# Side-chain swaps in a minibinder against a BRCT domain-containing protein

A phenylalanine on a helix near the C-terminus is the most distinctive residue of the site considered here, a stretch of helices, strands and loops on a BRCT domain-containing protein from Xanthomonadales. The sequence used may represent a single domain of that protein.

Target sequence: MPSEKVTRILTKRGLPDADIAAMSEAQAWDYVYATEPPKREKGLEVCFTGFADAEKAELVAMARQANMTVVTRVTVSLFILCAGPAPGAAKIKHATAQGARIVSREQLEEFIQTGEISA

The starting design was a three-helix minibinder of 65 residues: QKKSSKLLQEVRKEVEEFIKENPNAREARTVLELFRKAVRNGGNERALEQALRMIRYFRRRRRRQ

Folding the sequences together gives this model.
């Protein structure tokens, strides 16, 4: 009978208890890896600052269609800070410190279309 | 420690395959910068995982285009 840890995983994936109990530990882990759902790959992280709500909503939708991940704060993994006319000073400071690229709306649109960042 | 070495090998493989498949891509500079940053942070598992995720994004967008 496999360990409680792998049994919990297989139970959550819908295997009957009898099927799990018939597995060795190695068979159970092989099954876990073989049935691992496709990972939802996170895209490149983009954060927006300094945009009015309606414009921000358009830009968020555009970024998501490009398979980017929209985040609300600057983290060490942020790829792009897209800054509008009234950007938050703290966000600019944190993005600069983390080495994230700070781009305009137009530069973000160019990146989405071409994969290149002009700055 | 062993996981960080394996991650570095995966990052290197992804970069090499991207460059081989896309030798004139303008985003190749960005991919190389991500790799160099990950190497400078060597042994940092989180930084290597982040670099791998970012480089895989560039590979996926090329396949979709």
């Amino acid at each position: 009978m496999p360990s409680e840890k792998v049994t919990r995983i297989l139970t959550k994936r819908g295997l009957p208890d009898a099927d799990i109990a018939a597995m060795s530990e190695a068979q159970a882990w092989d099954y876990v890896y073989a049935t691992e759902p496709p990972k939802r790959e996170k895209g490149l992280e983009v954060c927006f600052t300094g945009f009015a709500d309606a414009e921000k909503a358009e830009l968020v939708a555009m970024a998501r269609q490009a398979n980017m991940t929209v985040v609300t704060r600057v983290t060490v993994s942020l790829f792009i800070l897209c800054a509008g006319p009234a950007p938050g000073a703290a966000k600019i400071k944190h993005a600069t410190a983390q080495g994230a690229r700070i781009v305009s709306r137009e530069q973000l649109e160019e990146f989405i279309q071409t994969g290149e960042i002009s700055a | 420690q062993k996981k960080s070495s394996k991650l570095l090998q995966e990052v290197r493989k992804e970069v090499e395959e991207f460059i081989k498949e896309n030798p004139n891509a303008r985003e190749a500079r960005t991919v190389l910068e991500l790799f160099r940053k990950a190497v400078r942070n060597g042994g940092n598992e989180r930084a290597l995982e982040q670099a791998l995720r970012m480089i895989r994004y560039f590979r996926r967008r090329r396949r979709r285009q």

All structures and outcomes described here were computed predictions, and none was measured. Each trial applied one or more swaps to the current lead, the best design up to that point, and was compared with it.

## Trial 1: R53F+M54F+R61E

R53F+M54F+R61E, compared with the starting design, was predicted to reduce affinity for the target. Binder helix 3 lost two positive charges and gained two aromatic rings and an acid. Neither design could be placed reliably on the target, so contacts could not explain the decline.

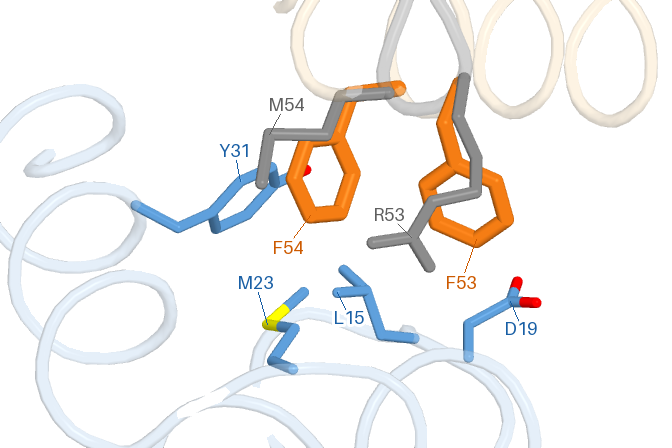
R53F and M54F near target Leu15, Asp19, Met23 and Tyr31, with the old binder laid onto the new pose, old side chains in gray, new ones in orange and target residues in blue. Here and below, any dashes link polar atoms that lie close in one sampled model; the text counts only contacts that most of the models share.

## Trial 2: Y57E

The binder was changed by Y57E, and what followed for predicted binding was impairment. An aromatic ring on helix 3 gave way to a carboxylate. The binding mode remained uncertain, although the result suggested that an acid suited this position less well than a ring.

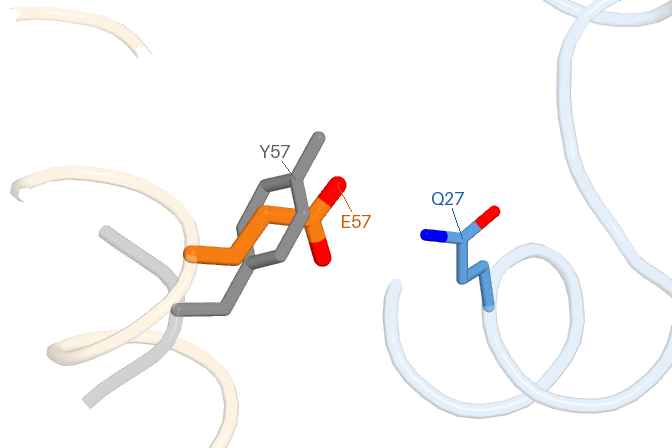
Y57E near target Gln27, with the old binder superimposed on the new pose.

## Trial 3: K2L+R64Q

The K2L+R64Q variant was expected to bind about as strongly as the starting design. Removing a positive charge from each end of the binder produced no well-defined complex, and the starting design remained the current lead.

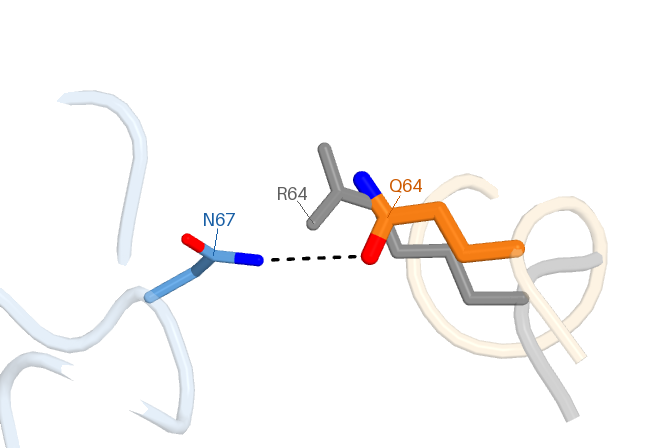
R64Q beside target Asn67.

## Trial 4: Q50R

Q50R, compared with the current lead, was predicted to reduce affinity. A neutral amide on helix 3 became a longer, positively charged side chain. With no dependable placement before or after, the cause remained unresolved.

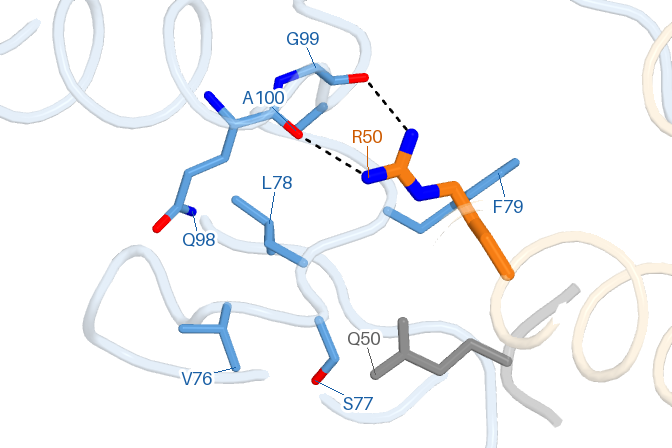
Q50R with target Val76, Ser77, Leu78, Phe79, Gln98, Gly99 and Ala100.

## Trial 5: Y57W

The binder was changed by Y57W, and a large enhancement of predicted binding followed. Where the tyrosine design had lacked a defined position, binder Trp57 now rested against target Leu44, Asn67, Phe111 and Ile112 and formed a hydrogen bond to the backbone of target Ala66.

An indole offers a broader nonpolar face than a phenol, along with an NH that can donate to a carbonyl. That pairing probably let it anchor the helix on this largely hydrophobic patch, which would also account for the poor showing of glutamate. The variant became the current lead.

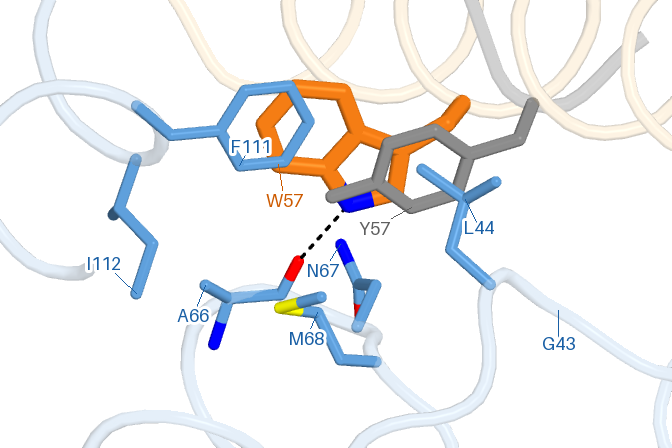
Y57W among target Gly43, Leu44, Ala66, Asn67, Met68, Phe111 and Ile112.

## Trial 6: M54L

The M54L variant was expected to bind more strongly, and the swap was carried forward. Binder Met54, about a turn from the tryptophan, had lain against target Leu44, Phe79 and Phe111, and leucine kept all but Phe79. Binder Trp57 exchanged target Ile112 for Met68, binder Phe58 reached target Phe111, and binder Arg61 lost a hydrogen bond to the backbone of target Gln113. The shorter, less flexible leucine may have let the neighbouring rings seat better.

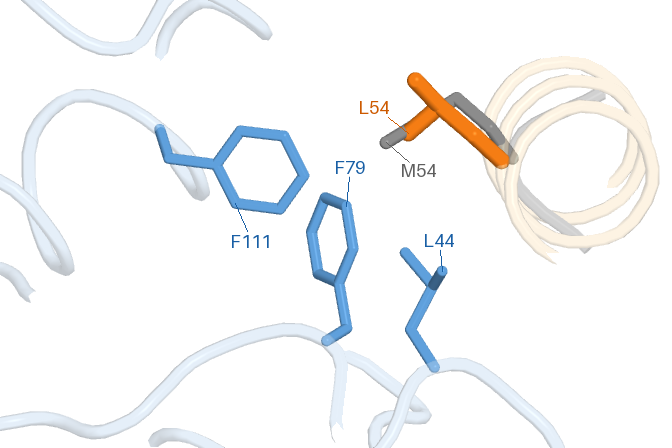
M54L against target Leu44, Phe79 and Phe111.

## Trial 7: K3R

K3R, set against the current lead, was predicted to preserve affinity. The swap conserved the positive charge near the start of helix 1, and neither side chain engaged the target consistently. The current lead was retained.

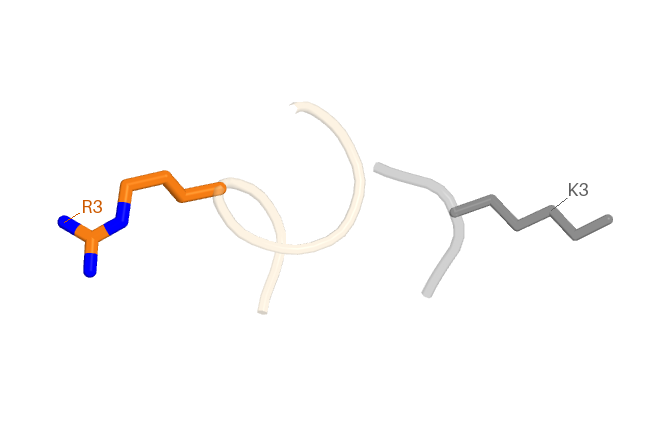
K3R with the old binder laid onto the new pose and no target residue near enough to draw.

## Trial 8: K6R+R56D

The binder was changed by K6R+R56D, and the computed consequence was enhanced binding. Neither original residue had held a lasting contact. Binder Arg6, on helix 1, only grazed target Thr35, whereas Asp56, on helix 3, formed a salt bridge with target Arg40. Binder Glu14 paired with that arginine too, and binder Lys3 and Glu49 met target Ala34 and Pro38, respectively, while binder Arg53 left target Lys42.

Reversing the charge opposite a basic target loop was the likelier source of the gain, but the swaps were not tested separately. Both passed into the current lead.

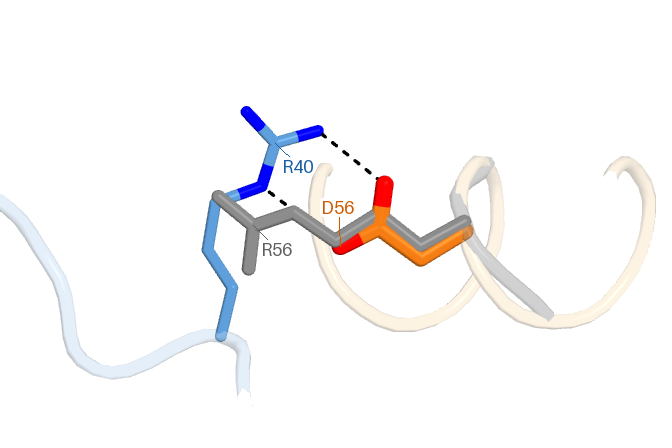
R56D and target Arg40, with the old binder superimposed on the new pose.

## Trial 9: R6Y+F58Q+R61F

The R6Y+F58Q+R61F variant was expected to bind less strongly. Binder Tyr6 leaned on target Thr35, and binder Gln58 replaced ring contact at target Gly115 with a backbone hydrogen bond. Binder Phe61 touched target Gln113 but could not reproduce the arginine's hydrogen bonds to the backbone of target Ile112 and Gln113. Binder Thr30 also lost its bond to target Gly115. These polar losses near the end of a target helix may have outweighed the new contacts.

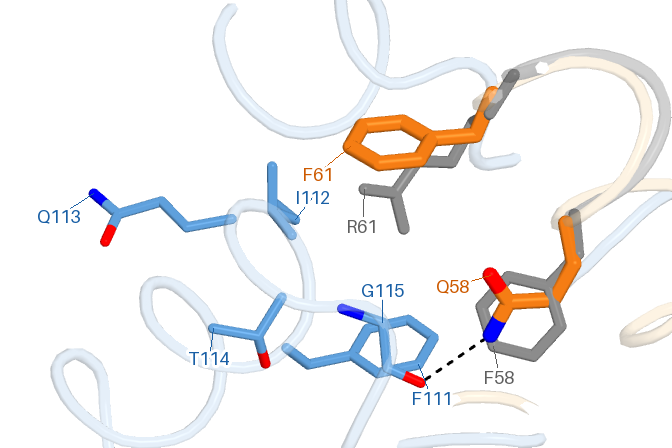
R61F and F58Q beside target Phe111, Ile112, Gln113, Thr114 and Gly115.

## Trial 10: K3R+L52N

K3R+L52N, compared with the current lead, was predicted to reduce affinity. Binder Lys3 had touched target Ala34, and Leu52, on helix 3, had lain across target Pro38 and Arg40. Neither replacement kept a stable contact. The binder shifted, separating its Glu14 from target Arg40 and its Glu49 from target Pro38 and Lys39.

Because K3R alone had been neutral in an earlier background, suspicion fell on L52N. A small polar amide is a poor partner for a proline ring and the aliphatic stem of an arginine.

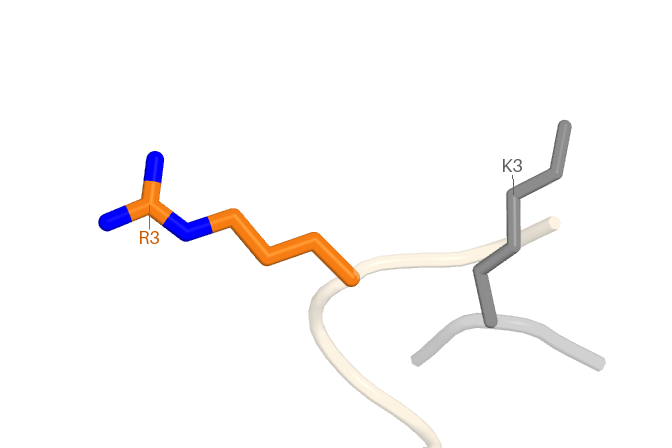
K3R after overlaying the old binder on the new pose, with no target residue within drawing distance.

## Trial 11: T30L+K37W

The binder was changed by T30L+K37W, and a large impairment of modelled binding followed. On helix 2, binder Thr30 and Lys37 had formed hydrogen bonds to the backbone of target Gly115 and Gly99, respectively. The variant docked differently, with its Leu30 on target Phe79 and its Trp37 against target Leu44, Asn67, Phe111 and Ile112, bonded to the Ala66 backbone.

The new tryptophan had thus taken the patch previously used by binder Trp57. A competing anchor, combined with the loss of two polar side chains, may have favored a poorer overall arrangement.

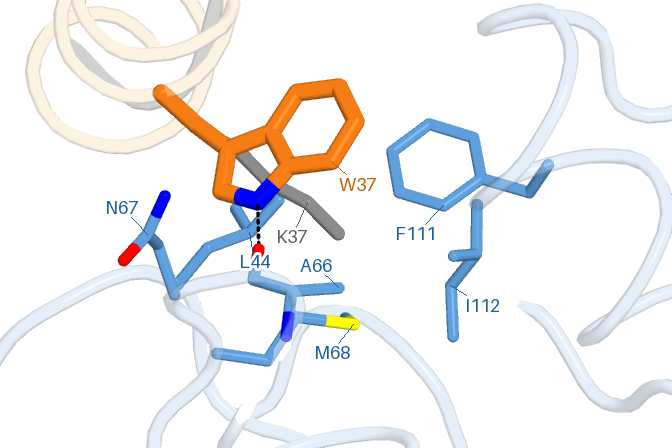
K37W among target Leu44, Ala66, Asn67, Met68, Phe111 and Ile112, with the old binder laid onto the new pose.

## Trial 12: E14L+R61L

The E14L+R61L variant was predicted to bind less strongly. Binder Leu14, on helix 1, gave up the salt bridge to target Arg40, and binder Leu61 merely brushed target Ile112 where arginine had bonded to the backbone. Binder Lys3 and Glu49 also lost contacts, and a new salt bridge between binder Arg60 and target Glu41 did not compensate. Both leucines removed polar interactions, so either could have been responsible.

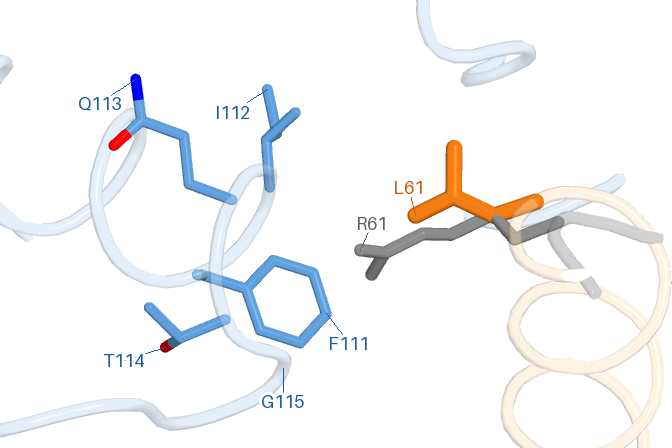
R61L beside the target segment from Phe111 to Gly115.

## Trial 13: F58N

F58N, compared with the current lead, was predicted to preserve affinity, and it was not adopted. Binder Phe58, on helix 3, had rested on target Gly115, which asparagine scarcely reached. Nearby, binder Arg26 gained a salt bridge with target Glu110, binder Thr30 moved its hydrogen bond from target Gly115 to Ile117, and binder Arg61 lost its bond to target Ile112. The ring appeared dispensable, perhaps because its neighbours could readjust.

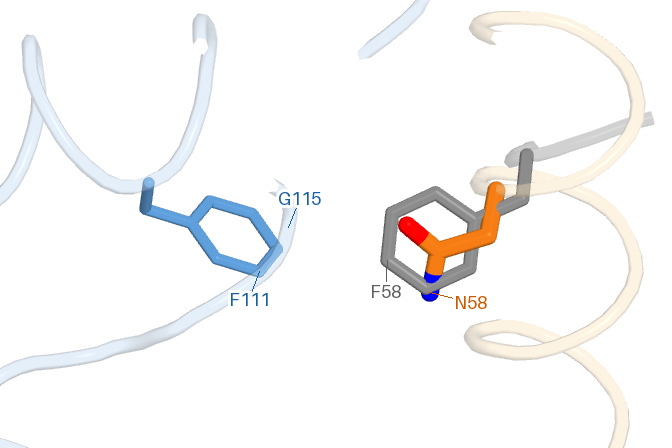
F58N with target Phe111 and Gly115.

## Trial 14: D56Y

The binder was changed by D56Y, and the predicted result was impaired binding. Tyrosine still lay against target Arg40 but offered it no countercharge. Binder Glu14 lost its salt bridge to the same arginine, binder Lys3 left target Ala34, and binder Glu49 lost its bond to the backbone of target Lys39. This single swap supported the inference that an acid at binder position 56 helped hold the whole loop.

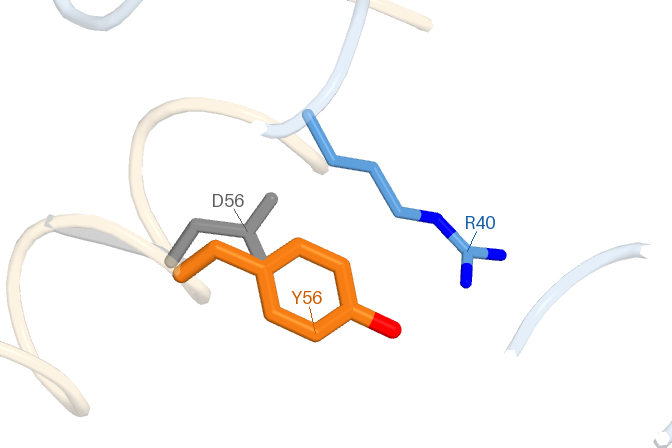
D56Y and target Arg40, with the old binder overlaid on the new pose.

## Trial 15: K3R+L34V+A47L

The K3R+L34V+A47L variant was expected to bind more strongly, and it became the current lead. Binder Arg3 traded the lysine's contact with target Ala34 for a hydrogen bond to the backbone of target Glu36. On helix 2, binder Val34 settled against target Phe79, which leucine had only skimmed. On helix 3, binder Leu47 lightly touched target Gln98, where alanine had made no consistent contact.

Binder Leu54 also regained target Phe79, and binder Gln50 bonded to the backbone of target Leu78. The compact valine may have allowed a closer approach, although no swap could be credited individually.

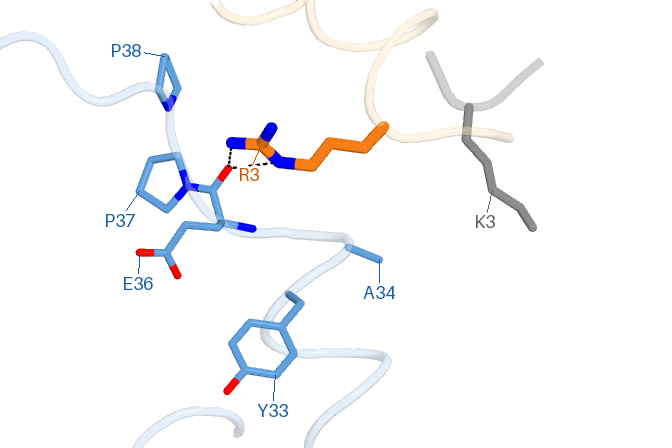
K3R near target Tyr33, Ala34, Glu36, Pro37 and Pro38, with the old binder laid onto the new pose.

## Trial 16: Q50D+W57Y+F58L

Q50D+W57Y+F58L, compared with the current lead, was predicted to reduce affinity. Binder Asp50 stayed against target Phe79 but lost the glutamine's hydrogen bonds to the backbone of target Ser77 and Leu78. Binder Tyr57 retained target Leu44, Met68 and Phe111 while losing Asn67 and the Ala66 bond. Binder Leu58 left target Phe111 and hardly reached Gly115, and helix 1 lost contacts with the basic target loop.

The earlier advantage of tryptophan over tyrosine, and the tolerance of F58N, pointed toward W57Y, though the shorter, charged Asp50 may have contributed.

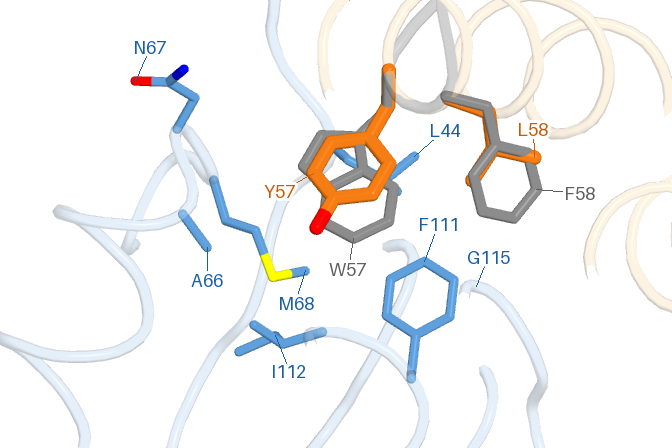
W57Y and F58L among target Leu44, Ala66, Asn67, Met68, Phe111, Ile112 and Gly115, with the old binder superimposed on the new pose.

## The combined swaps: K3R+K6R+L34V+A47L+M54L+R56D+Y57W

The best design overall came from trial 15. It had a confidently modelled interface and was predicted to bind far more strongly than the starting design.

Final sequence: QKRSSRLLQEVRKEVEEFIKENPNAREARTVLEVFRKAVRNGGNERLLEQALRLIDWFRRRRRRQ

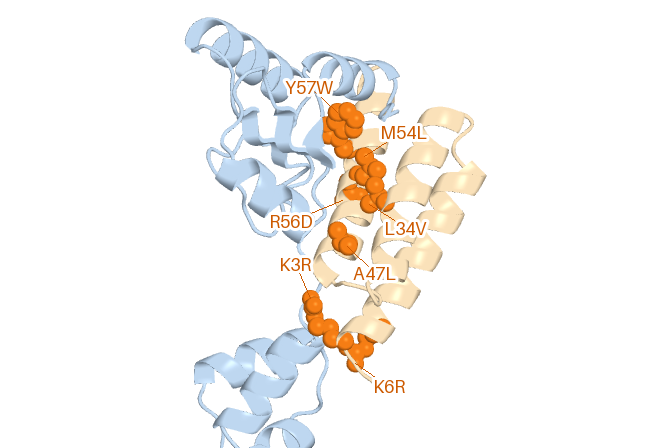
The whole final complex, with the target in pale blue, the binder in pale orange and side chains that differ from the start as orange spheres.

The predictions favored an interface built around binder helix 3. Its clearest requirement was tryptophan at position 57, covering target Leu44, Asn67, Met68 and Phe111 while bonding to the Ala66 backbone. Branched aliphatic residues completed this hydrophobic centre, with leucine preferred to methionine at binder position 54 and, on less direct evidence, valine at position 34 against target Phe79.

At the basic target loop, the predictions favored acids at binder positions 56 and 14 to pair with target Arg40, and a nonpolar residue at position 52 against target Pro38. Around the edges, they favored side chains able to form hydrogen bonds to the target backbone, namely binder Thr30, Lys37, Gln50 and Arg61, although this evidence came mostly from combined swaps. Further salt bridges joined binder Arg26 and Arg29 to target Glu116, binder Glu33 to target Arg101, and binder Arg53 to target Glu45, but their contributions were never isolated. Binder position 58 tolerated a small polar residue.

The changes to avoid, according to these predictions, were a smaller or charged residue at binder position 57, loss of the acids facing target Arg40, hydrophobic replacements for the backbone-binding side chains, and a second tryptophan on helix 2 that could compete for the patch around target Phe111.